A helical minibinder against a putative redox protein from Euryarchaeota

The starting design is an 86-residue minibinder that lays its second and third helices, and the loop between them, against its target, a putative redox protein and regulator of disulfide bond formation from Euryarchaeota. All structures and binding effects here are computed, not measured.

Target: MRRVDLRGEVCPFTFVRTKVAMEDMEPGEVFEIITDHEPAVRDLPRSLEAEGHEVISVEEAGEQEWRIVVRKKAD

Starting design: SPNMSPEDRARALAMSKQMIAAIKRILAIARANPNAAPDDIRLLELLLEESQKMLRKGTGLGIDTLEKQSEILKAWEAQAKRDLAQ

The two are predicted to dock like this:
């Protein structure tokens, strides 16, 4: 599973970098986002779902670290 | 508090406009640099588009997030200027 490491980034850079990373992914590909920016935990799922992607899970993976599992929309 | 005063909302709006202006300046500097990475130009273009969309929708970022963005963009602009002057 591909990992998109966004630690040290803040919104909207987190979303924009995710969009750029998805350009190299296949439709329906499942990938993991890693962030240490707490507002992104709400903002990334909202923004990704608004563009048609599926947010599968959001989990805290340690102190100030969250993992968001996403499925890229099918074309 | 998650509820913004009218003064804080006005401040956040002004900071958002300043953020967009900074992105435009960095993008102009990057486009003027023949050695600028195409991926950086694309990132700045998408960042500008997303930031303008957020402003139009009134989808506010918190003041704390806007302050962090300002620091990141200030550092990016300084680096872009150094790269161009090389």
């Amino acid at each position: 599973m591909r990992r998109v490491d966004l630690r040290g980034e803040v919104c909207p850079f987190t979303f924009v970098r995710t969009k750029v990373a998805m350009e190299d992914m296949e439709p329906g590909e499942v990938f993991e986002i890693i962030t240490d920016h707490e507002p992104a935990v709400r903002d990334l799922p909202r923004s990704l779902e608004a563009e048609g992607h599926e947010v599968i899970s959001v989990e805290e993976a340690g102190e100030q670290e969250w993992r968001i599992v996403v499925r890229k929309k099918a074309d | 508090s998650p509820n913004m005063s009218p003064e804080d909302r006005a401040r956040a709006l002004a900071m958002s406009k300043q953020m967009i202006a900074a992105i435009k300046r960095i993008l102009a500097i990057a486009r003027a640099n023949p050695n600028a990475a195409p991926d950086d130009i694309r990132l700045l273009e998408l960042l500008l588009e997303e930031s303008q969309k957020m402003l139009r929708k009134g989808t506010g970022l918190g003041i704390d997030t806007l302050e962090k963005q300002s620091e990141i963009l200030k550092a990016w602009e300084a680096q872009a200027k150094r790269d161009l002057a090389q």

Binder helix 2 runs along the target's P12, F13, F15, V16 and R17, covering them with L43, L47, E50 and M54, while R42 forms a salt bridge with target E23. In the loop, L61 rests on target C11. From helix 3, T65 meets target H37, K68 and Q69 lie against target V10, and I72 and L73 press on target F13. Q69 also hydrogen-bonds to the backbone of target C11. This design is the current lead to begin with.

With L46V and L61S, the modelled complex seems about as tightly bound. On helix 2, V46 settles against target V16, K19 and V20, where the leucine only grazed the surface, but S61 gives up most of the contact with target C11. A gain and a loss may be cancelling, and neither mutation is kept.

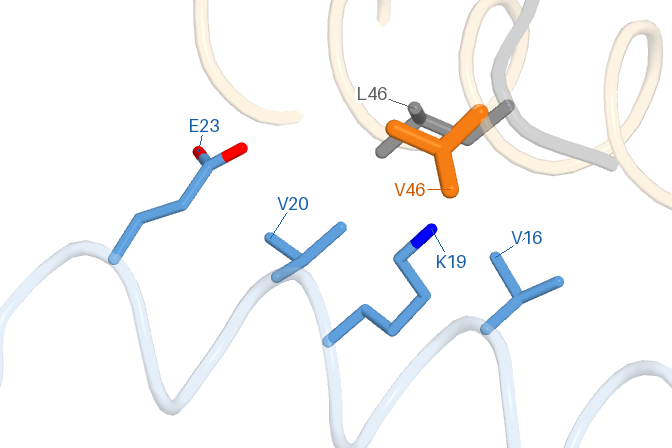
L46V beside target V16, K19, V20 and E23, with the old side chain gray, the new one orange and target residues blue. Dashes in these pictures mark polar contacts in a single prediction; some don't hold up in repeat predictions, and the text doesn't count them.

For R42Y with K68A, predicted binding to the target is roughly steady. The tyrosine replaces the salt bridge to target E23 with a hydrogen bond and packing, plausibly a fair exchange, while the alanine hardly reaches target V10. The lead does not change.

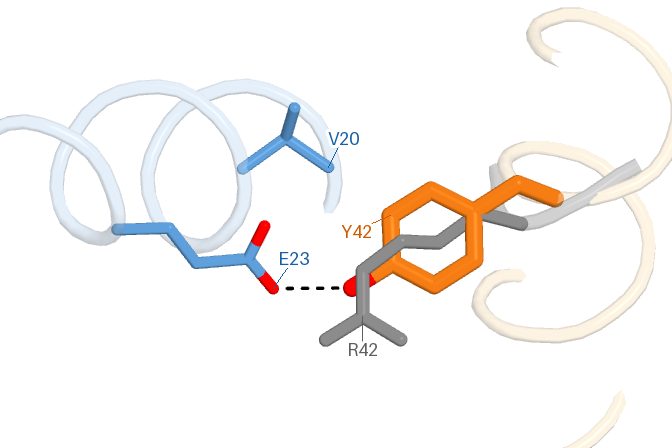
R42Y with target V20 and E23.

The computed interaction between the target and the variant carrying L43W and L47W suffers badly. The leucines sat on target P12, F13, V16 and R17, and with tryptophans there the binder cannot be placed reliably. Two indole rings a helical turn apart are probably more than this face can hold.

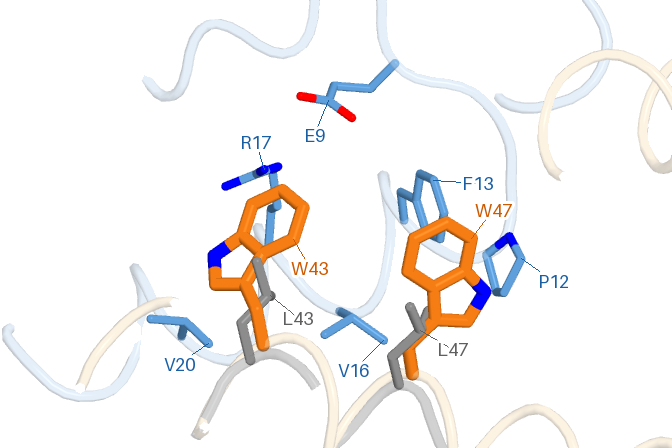
L43W and L47W, superimposed on the earlier design's pose, with target E9, P12, F13, V16, R17 and V20.

For the Q69Y variant, the predicted strength of binding shrinks sharply. Glutamine reached the backbone of target C11 while lying against target V10, and the tyrosine variant finds no dependable binding position. A rigid aromatic ring is likely too large so close to the target's loop.

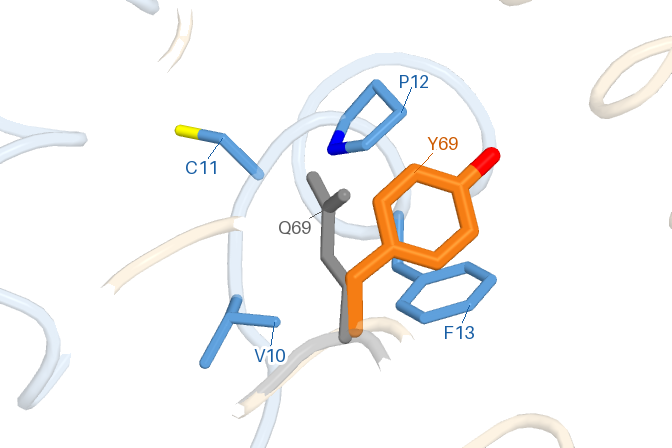
Q69Y with target V10, C11, P12 and F13.

With L43W and E50L, the modelled complex seems far more loosely bound. L43 lay on target V16 and R17 and E50 on target F15 and V16, but the new contacts are too uncertain to read. Tryptophan at 43 is now common to two poor variants, which is suggestive, though neither isolates it.

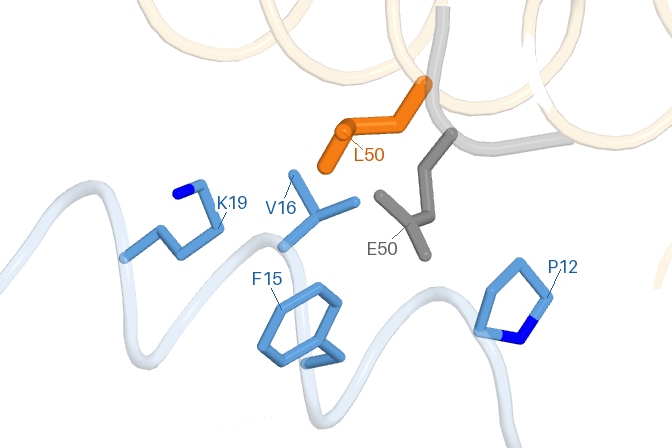
E50L with target P12, F15, V16 and K19.

For L61H with I72W, expected binding is much lower. Aromatic rings replace the aliphatic side chains that touched target C11 and F13, respectively, and no convincing arrangement of the complex emerges. Crowding at target F13 is one possible cause, but the histidine may contribute.

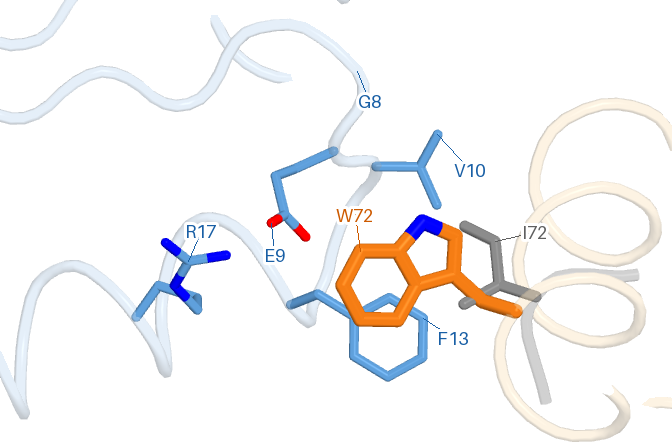
I72W with target G8, E9, V10, F13 and R17.

The predicted interaction with the target suffers heavily in the K53H and K68M variant. K53, on helix 2, had no lasting contact, and K68 leaned on target V10. The variant's placement is uncertain, and those modest contacts do not explain so large a drop.

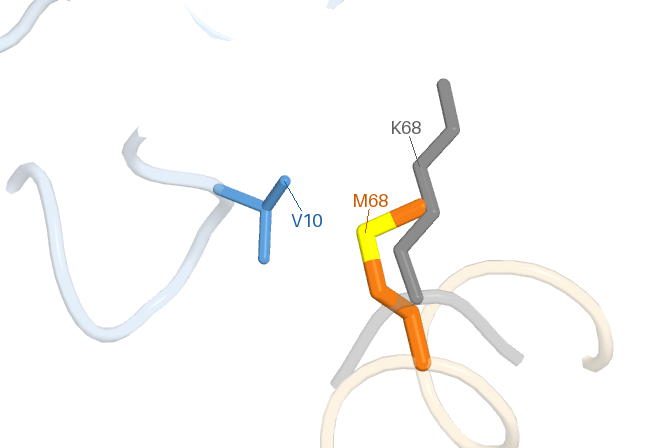
K68M with target V10.

For the L61I and K68V variant, computed binding strength shrinks greatly. The original residues touched target C11 and V10, and the binder now has no well-defined seat. Both replacements branch at the beta carbon, which could disturb the loop or helix 3, but their effects cannot be separated.

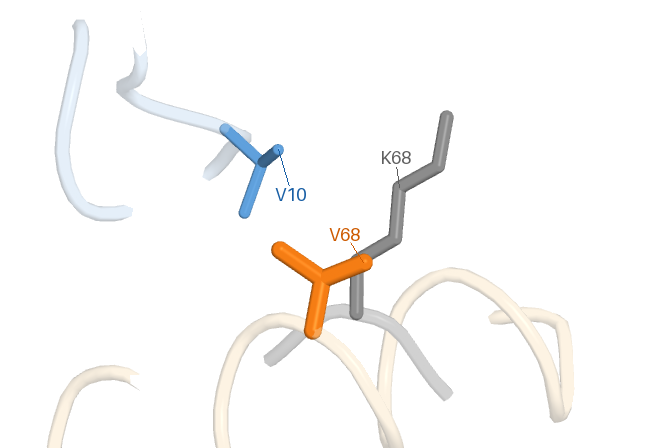
K68V with target V10.

With Q69T, the modelled complex seems more tightly bound. Threonine keeps the hydrogen bond to the backbone of target C11 and packs against target F13 instead of V10. Elsewhere, K53 gains a salt bridge to target E51, L61 reaches target P12, and W76 on helix 3 meets target F13. Making the same bond with a shorter side chain may let the surfaces settle closer. This variant becomes the current lead.

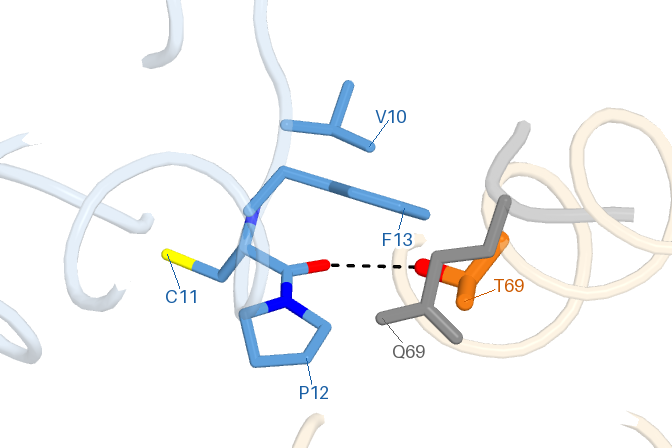
Q69T with target V10, C11, P12 and F13.

For T69Q with W76M, predicted binding is much lower than for the new lead. Both positions still touch target F13, and the backbone hydrogen bond survives. However, L47 and L61 come off target P12, and K53 loses its bridge to target E51. This partly undoes what arrived with threonine, which points toward the reversion without excluding a role for methionine.

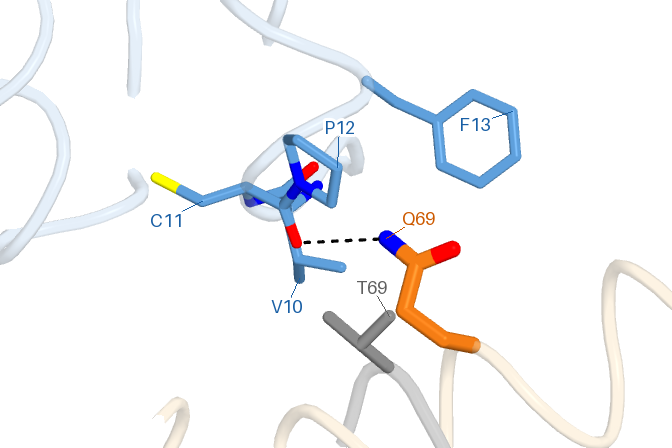
T69Q with target V10, C11, P12 and F13.

The computed interaction between the target and the W76I variant is essentially unaffected. Isoleucine contacts target F13 as tryptophan did, although T69 slips off that ring. Position 76 apparently does not need a large aromatic side chain. The lead keeps W76.

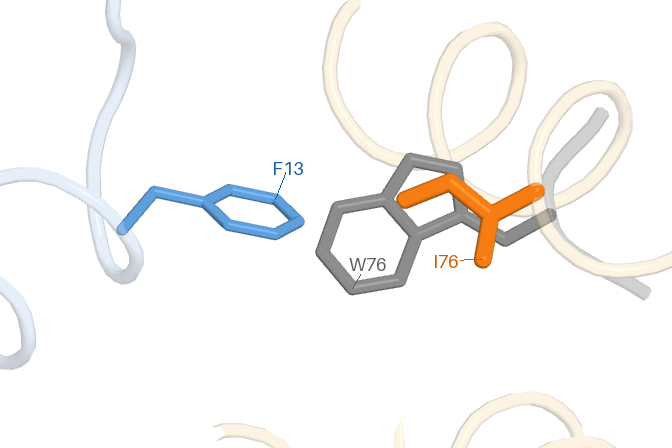
W76I with target F13.

For the E50D variant, the expected strength of binding shrinks steeply. Like the lead's glutamate, aspartate lies on target F15 and V16, forms a salt bridge with target K19 and sits near the like charge of target E51. It also packs against that lysine, but L46 leaves target V16 and T65 leaves target H37. Holding the bridge with a shorter arm may pull the binder out of position.

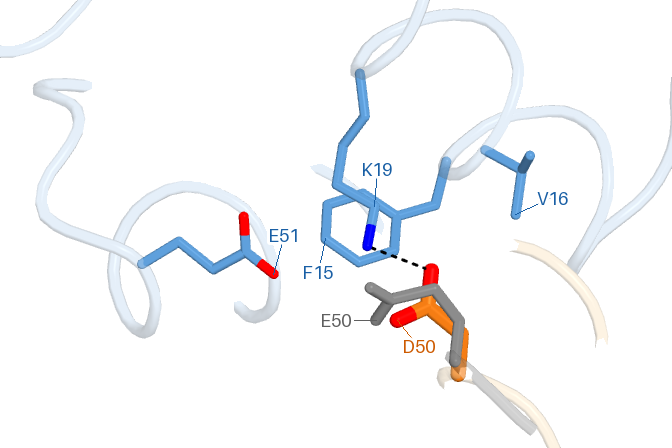
E50D with target F15, V16, K19 and E51.

With E50W and T69I, the predicted complex seems much more loosely bound. W50 lies on target P12 and F15, I69 lies on target P12 and F13, and helix 2 picks up contact with target V20. Gone are the salt bridge to target K19 and the hydrogen bond to target C11, and the new hydrophobic contact apparently cannot make up for them.

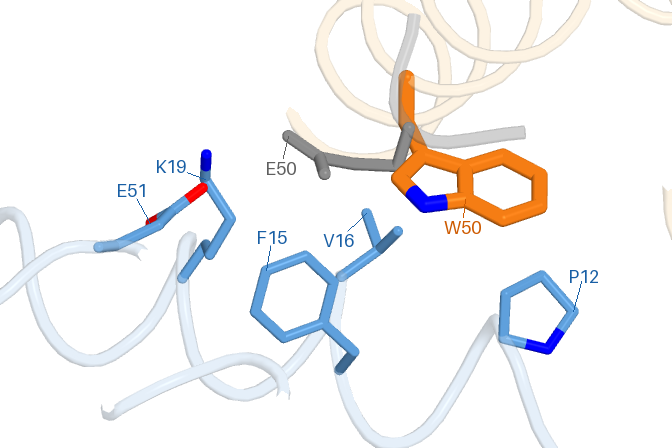
E50W with target P12, F15, V16, K19 and E51.

For L47M with T65Y, computed binding is far lower. L47 was nestled among target P12, F13 and V16, and T65 touched target C11 and H37. The variant yields no trustworthy geometry, so either the loss of leucine's fit or the bulk of tyrosine could be responsible.

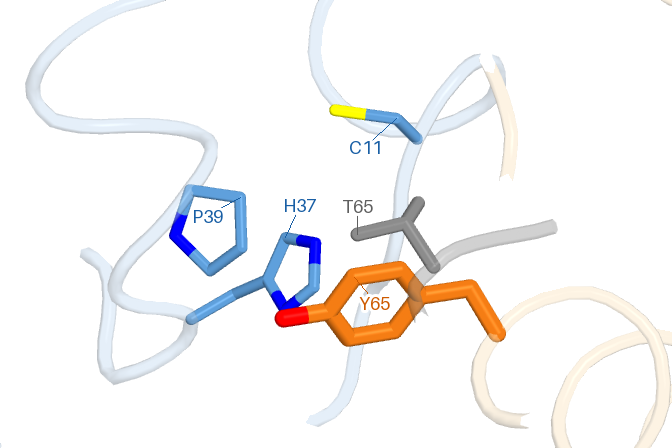
T65Y with target C11, H37 and P39.

The interaction between the target and the L61D variant is predicted to suffer. Aspartate stays on target C11 but loses target P12 and brings a negative charge near target D43. Since serine here was tolerated alongside L46V, repulsion is a likelier explanation than the loss of leucine alone.

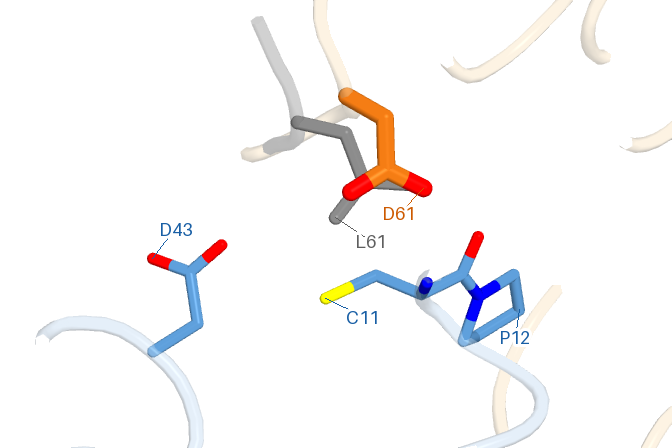
L61D with target C11, P12 and D43.

For the E50K and K53G variant, modelled binding strength shrinks. K50 finds a salt bridge to target D43 and a hydrogen bond to target S47, but the lead's bridges to target K19 and E51 disappear, and G53 makes no consistent contact. The new pairing seems not to repay that loss, and glycine may also weaken helix 2.

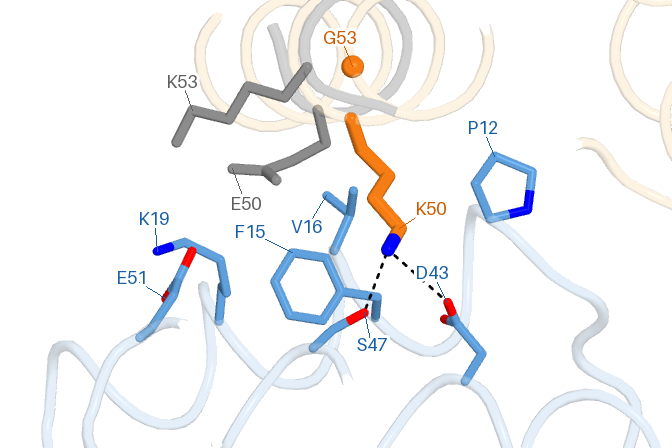
E50K and K53G with target P12, F15, V16, K19, D43, S47 and E51.

With L43F and W76M, the modelled complex seems more tightly bound. In the lead, L43 only brushes target V16 and R17, whereas phenylalanine packs against both and reaches target F13. M76 maintains the contact with target F13, and L46 comes off target V16. The contacts suggest that F43 supplies the gain, although neither mutation is tested alone on this lead. Both are kept.

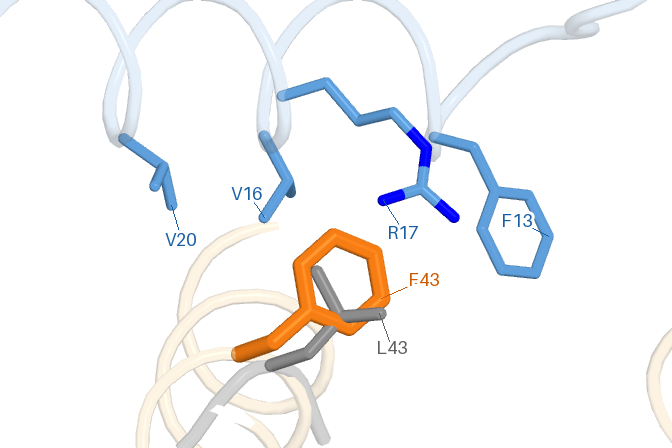
L43F with target F13, V16, R17 and V20.

That variant is the best of the series. It differs from the start by L43F, Q69T and W76M, is predicted to bind far better, and has a confidently modelled interface.

Final design: SPNMSPEDRARALAMSKQMIAAIKRILAIARANPNAAPDDIRFLELLLEESQKMLRKGTGLGIDTLEKTSEILKAMEAQAKRDLAQ

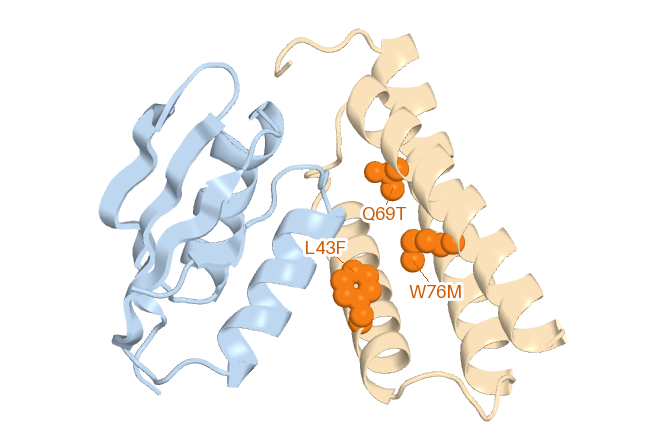
The whole final complex, with the target pale blue, the binder pale orange and the side chains changed by L43F, Q69T and W76M as orange spheres.

The predictions favor a binder that covers the target's P12, F13 and V16 with hydrophobic side chains of the appropriate size. F43, L47, I72, L73 and M76 gather around target F13, and M19 from helix 1 touches target P12. Phenylalanine suits position 43, and position 76 accepts tryptophan, isoleucine or, alongside F43, methionine. Every variant with tryptophan at 43, 47 or 72, or tyrosine at 65, fares much worse, although each carries two mutations.

Around that patch, the predictions favor specific polar contacts. Position 69 does best with threonine, a short side chain that hydrogen-bonds to the backbone of target C11, and poorly with tyrosine. Position 50 favors glutamate facing target K19, apparently for its length as well as its charge, with K53 nearby to pair with target E51. Position 42 appears able to meet target E23 with either arginine or tyrosine. At 68, lysine or alanine is the safer choice, since the paired variants with methionine or valine fall far behind. In the loop, position 61 is best kept free of negative charge, given how close it lies to target D43.